Scientist: The target is the molybdate transport system regulatory protein from Gammaproteobacteria.

Target sequence: MTRTLHTTPTFQLRLALNRDVVIGPGKADLLERINQTGSISAAGRSLKMSYKKAWHLIETMNNHFPSPLVSTSSGGNERGGAHLTELGQQVLAHYRALEKQLSPEHSADAQALLALMDTR

Starting binder sequence: SPNFAIFESGGFLIIVFLPKAKDEVVEELKKRDPEIAEQYEKTLKDDDDDYFDEKGVDFLIIIIPLNQ

Predicted starting complex, target first:
């Protein structure tokens, strides 16, 4: 069984956010799978990532952003699991938009400039 | 340099580089601003390193905010 997510991109985008926080492919994929599954455990399994590693990445993000990107319900996985907060959804959406704009189907020079056009 | 480009726009520093140039980029950034060089090195060493497939990566893009 292979992890096909790692064989698709021909480049890697890393965003240094809030001075000490980095969002790259690993954290972005984790956020996406949590959004899709509602479960840190399930997201980790789909990425061949241990639960401990997944939780560590989430804690890193939650501790360094102004508010959490991932929120959990009490009671473990039996009742609520996990979900992206509004901030988490925005971070993921912006990361994926930049990743798409910088894909191999576009000029590297044009893509670098396009990243700057996000003026919101 | 044909191995990397560094430019500023919109309050961000944008670094586009071939994987083999990662140390060359550090040296250039140190000349410009040691704090930016430190941020660049942190970004390269992020916990996502286990996910990194260097054989499948043609180039990297790192975006660093400049305002503090």

All structures and binding outcomes here are computed predictions, not measurements.

How does the binder replacement F59L fare against the starting design?

Colleague: Binder Phe59 rests against target Phe11 and pairs its backbone with Gln12. The variant is predicted to fare far worse. No reliable pose emerges. Leucine can make the same backbone bonds, so the broad aromatic side chain probably matters.

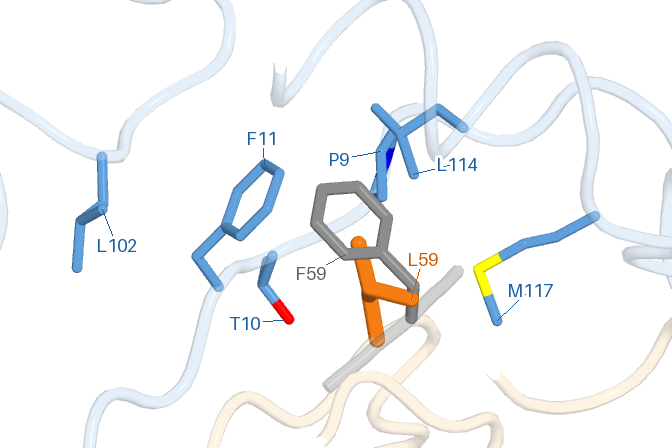
F59L, with the old side chain gray, the new one orange, and target residues including Phe11, Leu102 and Leu114 blue. Dashes in these pictures mark polar contacts in a single prediction; the discussion ignores those that don't recur across predictions.

Scientist: Is F52T something I'd regret ordering?

Colleague: Binder Phe52 sits in a loop, against target Gln12. You probably would, as predicted binding gets much worse. The complex is too uncertain to interpret, though small, polar threonine may fail to support the loop.

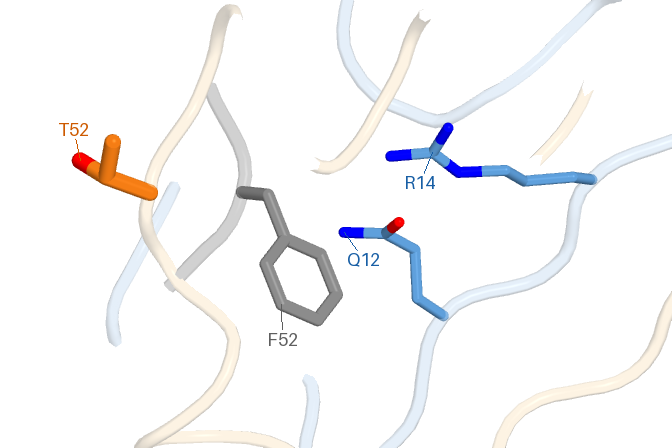
F52T laid onto the earlier pose, beside target Gln12 and Arg14.

Scientist: Is binding preserved, improved or reduced following D46W with F52H?

Colleague: Binder Asp46 touches target Val22 and forms a salt bridge with Lys27, while binder Phe52 meets target Gln12. Predicted binding is greatly reduced, with no convincing pose. Losing the charge pair or the phenyl ring could be responsible, but neither replacement is tested alone.

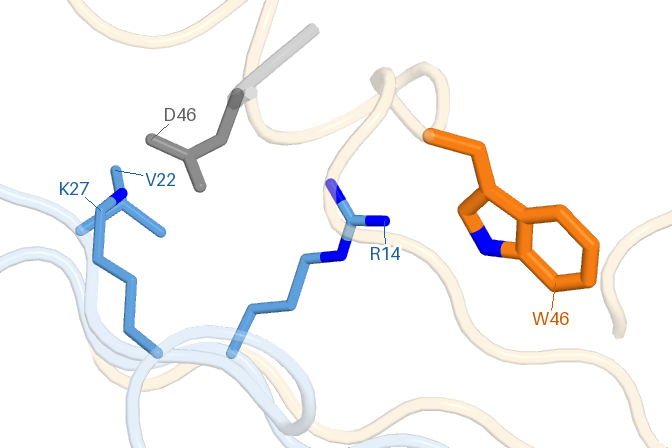
D46W laid onto the earlier pose, near target Arg14, Val22 and Lys27.

Scientist: Should Y51D be avoided?

Colleague: Binder Tyr51 lies against target Gly26 and hydrogen-bonds to Asp29. Yes, predicted binding drops. The aspartate only grazes target Lys48 and Met49, although binder Asp47 gains a salt bridge to target Arg14. Another negative charge may be unwelcome in an acidic loop near target Asp29.

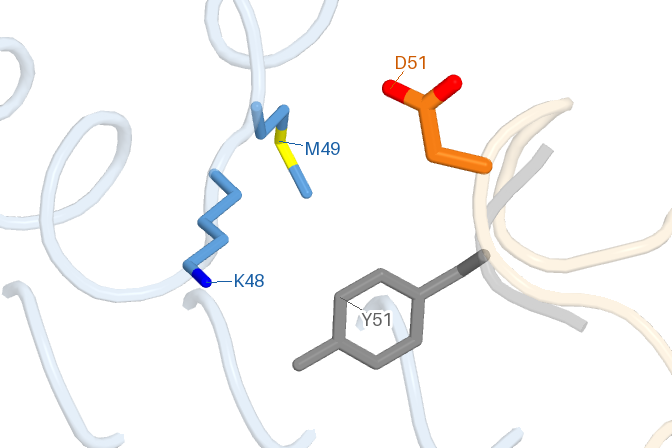
Y51D near target Lys48 and Met49, with the old binder laid onto the new pose.

Scientist: How does I61F compare with the running best?

Colleague: Ile61, on the binder's third strand, contacts target Phe11, Leu13 and Leu102, with backbone bonds to Gln12 and Arg14. The variant fares far worse in the prediction and cannot be placed reliably. Phenylalanine is hydrophobic too, so its size or shape is the likely problem.

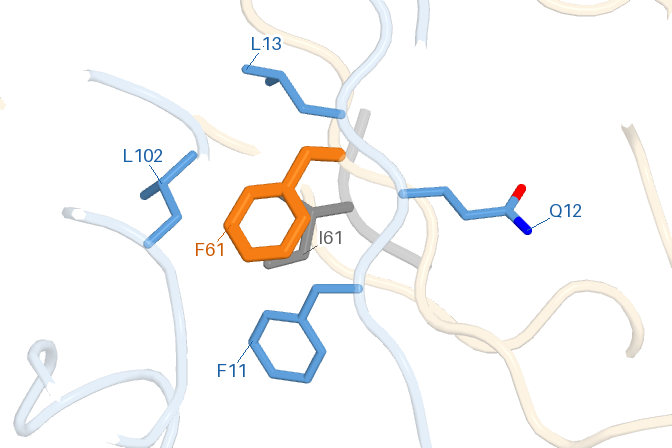
I61F among target Phe11, Gln12, Leu13 and Leu102.

Scientist: Would I regret ordering G56Y?

Colleague: Binder Gly56 is a loop residue that just brushes target Thr10. Probably, since modelled binding gets much worse. No dependable pose remains. The loop may need glycine's flexibility, or lack room for a ring.

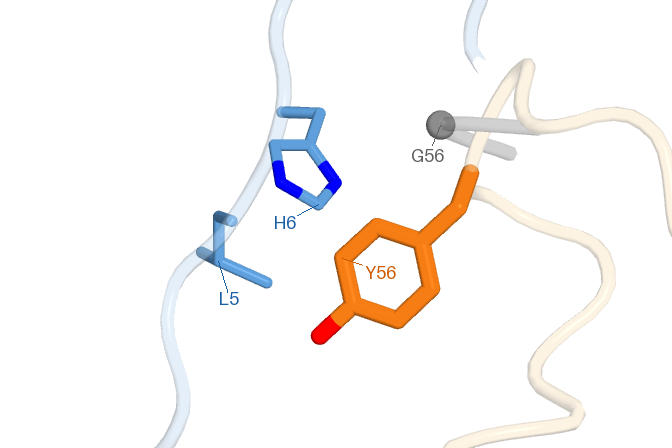
G56Y near target Leu5 and His6.

Scientist: What happens to binding following D50G?

Colleague: Binder Asp50 forms a salt bridge with target Lys53. Predicted binding improves, making this the running best. Glycine only skims target Met49, Lys53 and Leu57, and binder Phe52 leaves target Gln12. Those contacts don't explain the gain, but a more flexible, less charged loop might.

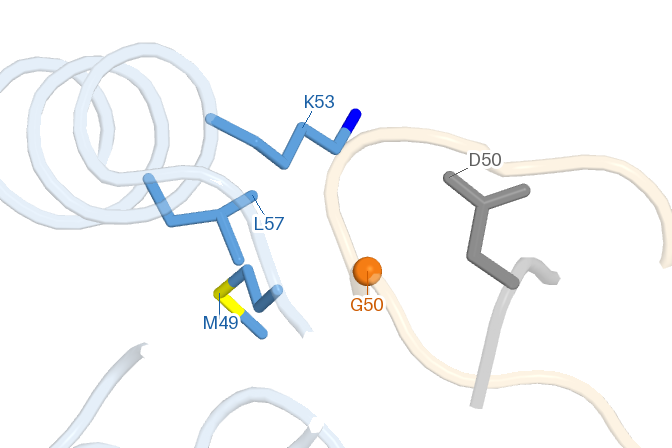
D50G near target Met49, Lys53 and Leu57, with the old binder laid onto the new pose.

Scientist: With Gly50 carried forward, should F52G be avoided?

Colleague: Binder Phe52 now has no consistent target contact. Yes, predicted binding drops. Glycine has none either, though binder Val57 and Ile61 gain contact with target Phe11 and Leu102, respectively. The ring may help organize the binder's own loop, which would also fit the threonine result.

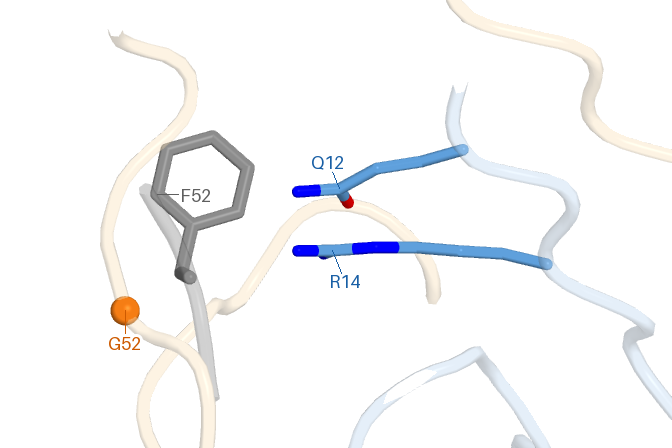
F52G beside target Gln12 and Arg14.

Scientist: How does the T43I design fare?

Colleague: Thr43, in the binder's second helix, touches target Arg14 and Val22. The design is predicted to fare worse. Isoleucine meets target Ala16 instead, and binder Gln39, Lys42 and Asp46 lose contacts while Asp48 and Asp49 gain some. The larger side chain may nudge the helix out of place.

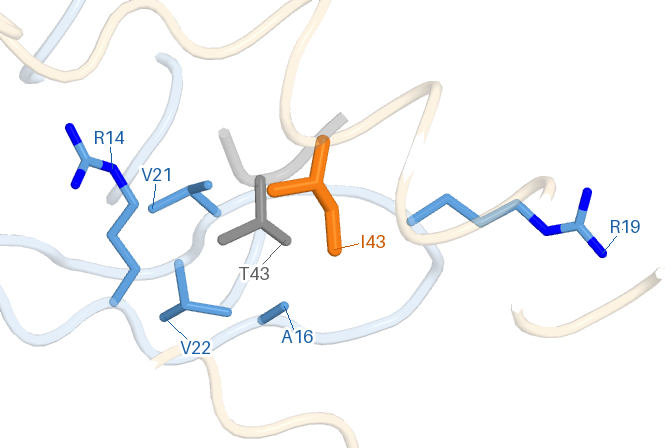
T43I with target Arg14, Ala16, Arg19, Val21 and Val22.

Scientist: Is D49F an order I'd regret?

Colleague: Binder Asp49 makes only glancing contact with target Lys27 and Leu57. Probably, because predicted binding falls sharply. There is no trustworthy pose to inspect, but a hydrophobic ring may be a poor substitute for a carboxylate near that lysine.

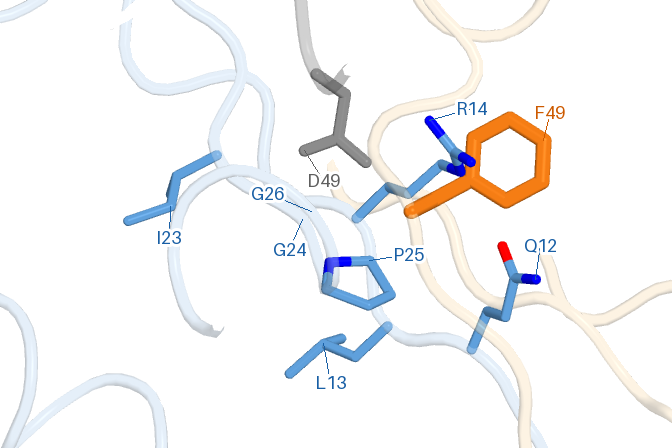
D49F laid onto the earlier pose, near target residues including Arg14, Gly24, Pro25 and Gly26.

Scientist: Does D58Y preserve, improve or reduce binding?

Colleague: Binder Asp58 touches target Pro9 and bonds to the backbone of Thr10 through both its backbone and side chain. Predicted binding is reduced. Tyrosine lies against target Thr10 and Gln12 without those bonds. Binder Lys42 also loses its salt bridge to target Asp20 and approaches the like-charged Arg19. Aspartate probably helps pin the start of the binder's strand.

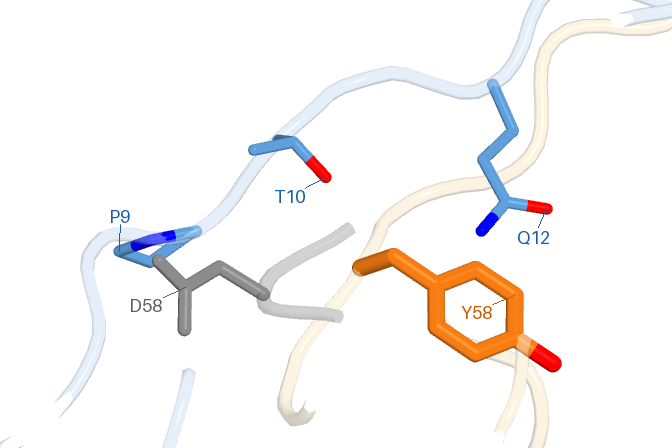
D58Y beside target Pro9, Thr10 and Gln12.

Scientist: Should I avoid T43V together with L60H?

Colleague: Binder Thr43 contacts target Arg14 and Val22, and binder Leu60 contacts target Gln12. No, the pair boosts predicted binding, and both join the running best. Valine touches target Asp20 and Val21, and its backbone hydrogen-bonds to Arg14, as does the histidine side chain. Binder Tyr40 gains contacts along target Ala16 to Asn18, while binder Gln39 and Lys42 lose some. Valine's threonine-like size and histidine's polarity could both help, but their effects can't be separated.

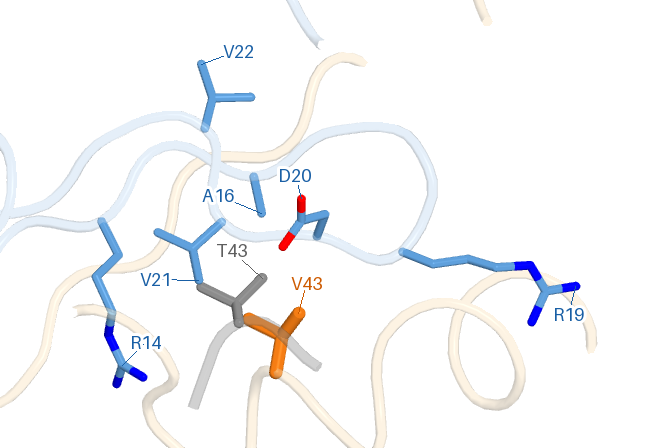
T43V among target residues including Arg14, Asp20, Val21 and Val22.

Scientist: How does V26A with Q39S fare against that design?

Colleague: Val26, in the binder's first helix, has no regular target partner, and binder Gln39 leans on target Arg19. The pair is predicted to fare far worse. Alanine stays out of contact and serine still meets target Arg19, but binder Tyr40 loses its new contacts and binder Asp46 nears the like-charged target Asp20. Trimming these side chains may unsettle the helices, though neither can be blamed alone.

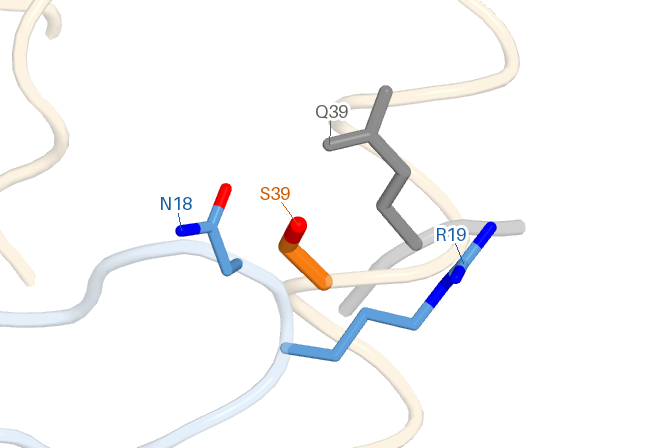
Q39S beside target Asn18 and Arg19.

Scientist: Would I regret P2K with Q39S?

Colleague: Binder Pro2 lightly brushes target Leu116 and Met117, and binder Gln39 meets target Arg19. Probably, as predicted binding gets worse. Lysine gains a backbone bond with target Asp118 and serine keeps the arginine contact, so the contacts offer no explanation.

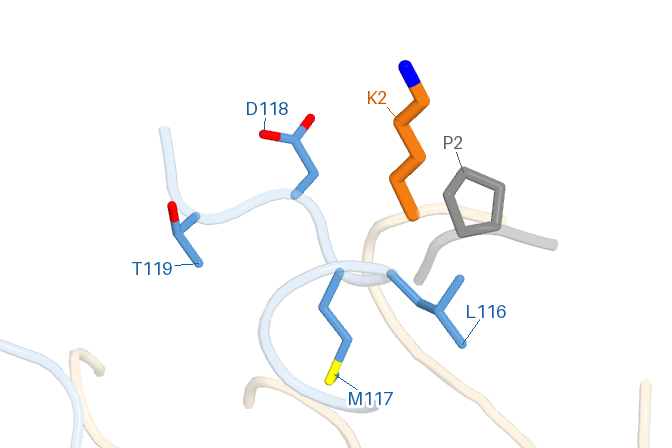
P2K near target Leu116, Met117, Asp118 and Thr119.

Scientist: Is binding preserved, improved or reduced with Q39S, Y51P and P65K together?

Colleague: Binder Gln39 touches target Arg19, binder Tyr51 grazes target Pro25, Gly26 and Asp29, and binder Pro65 rests on target Leu17. Predicted binding is improved, and all three carry forward. The pose shifts, and binder Tyr40 loses contacts. Serine skims target Asn18 and Arg19, and the new proline skims Gln12 and Arg14. Lysine still touches target Leu17 and adds backbone bonds to Ala16 and Asn18. It supplies the backbone NH that proline lacks, plausibly extending the strand pairing, though no replacement is isolated here.

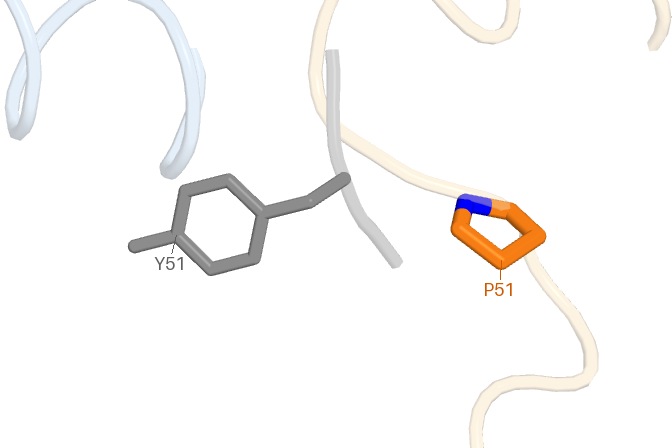
Y51P, with the old binder laid onto the new pose and no target residue close enough to draw.

Scientist: Should D49F be avoided in this new pose?

Colleague: Binder Asp49 now nestles against target Gly24 to Lys27, hydrogen-bonding to that backbone and forming a salt bridge with Lys27. Yes, predicted binding drops steeply. Phenylalanine touches target Gly26 and Leu57 but loses the polar bonds, and binder Asp46 and Asp48 lose contacts too. A target helix begins here, and its exposed NH groups probably favor a carboxylate.

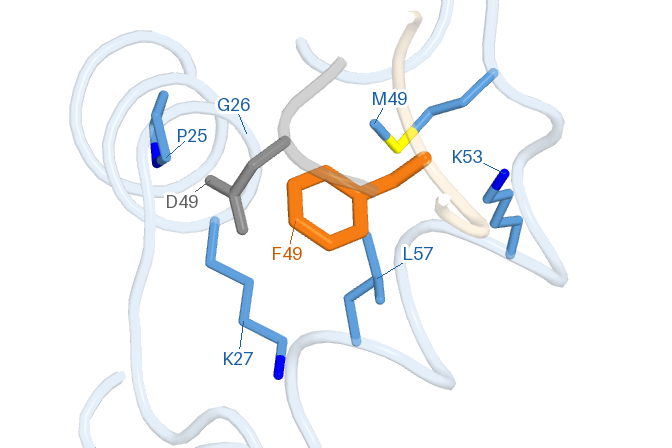
D49F near target residues including Gly26, Lys27 and Leu57, with the old binder laid onto the new pose.

Scientist: How does P2K fare alone?

Colleague: Binder Pro2 now has a backbone bond with target Asp118. The variant is predicted to fare about equally, so proline stays. Lysine makes the same bond, suggesting that the side chain matters little in this design.

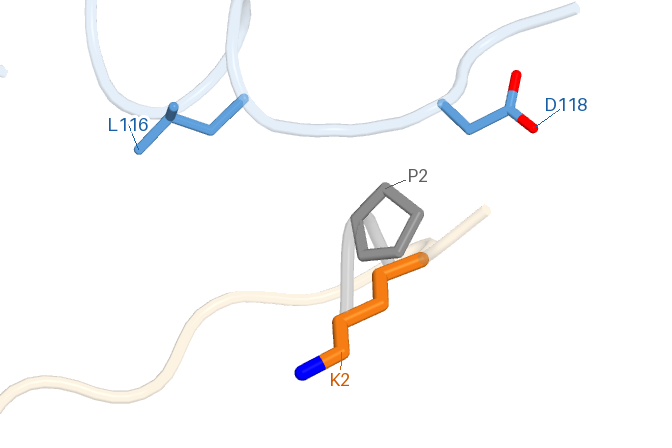
P2K beside target Leu116 and Asp118.

Scientist: Is L13A something I'd regret ordering?

Colleague: Leu13, on the binder's second strand, makes no lasting target contact. No, it improves predicted binding and is kept. Alanine makes none either, so the effect is presumably indirect, perhaps through internal packing. Binder Ser39 and Leu66 gain contact with target Asn18, and binder Phe59 with target Pro9, while binder Val43 and Ile64 give up contacts.

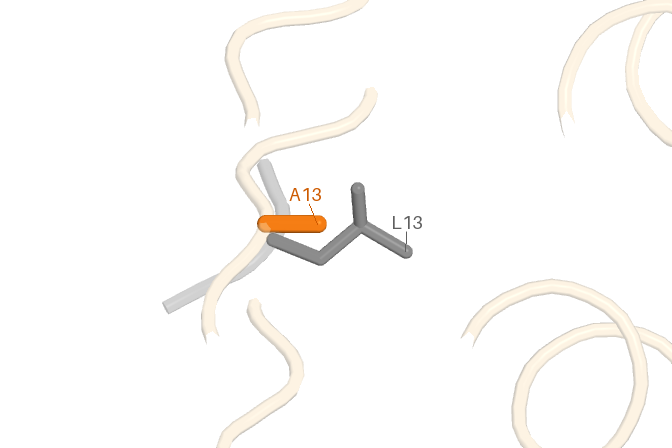
L13A, with no target residue close enough to draw.

Scientist: Which design is best overall?

Colleague: That one, which carries L13A, Q39S, T43V, D50G, Y51P, L60H and P65K. It is predicted to bind far better than the start, with a confidently modelled interface.

Its sequence is: SPNFAIFESGGFAIIVFLPKAKDEVVEELKKRDPEIAESYEKVLKDDDDGPFDEKGVDFHIIIIKLNQ

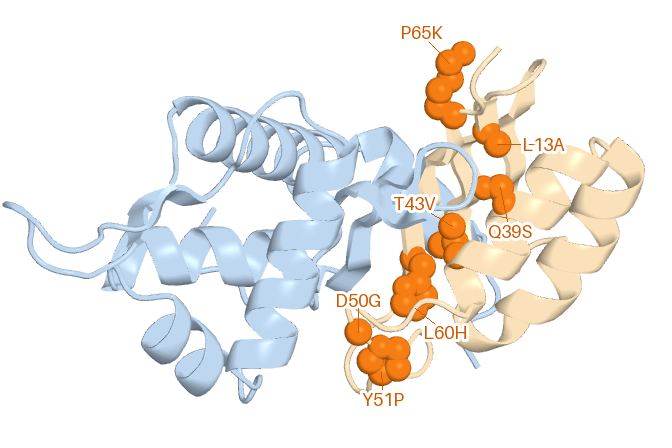
The whole final complex, with the target pale blue, the binder pale orange and side chains that differ from the start as orange spheres.

Scientist: What does this target want from a binder?

Colleague: The predictions favor backbone pairing from binder Asp58 to Lys65 along target Thr10 to Asn18. Binder Asp58 secures one end, while aromatic Phe59 and branched Ile61 and Ile63 cover the hydrophobic surface around target Phe11, Leu13, Leu15 and Leu102. They also favor binder Asp49 at the helix start by target Lys27, glycine at binder position 50, phenylalanine at 52 and alanine at 13. Compact Val43, polar His60 and a backbone donor at binder position 65 are favored only as parts of combinations.

The predictions argue against aromatic rings at binder positions 49, 56, 58 and 61, leucine at 59, isoleucine at 43 and another negative charge at 51.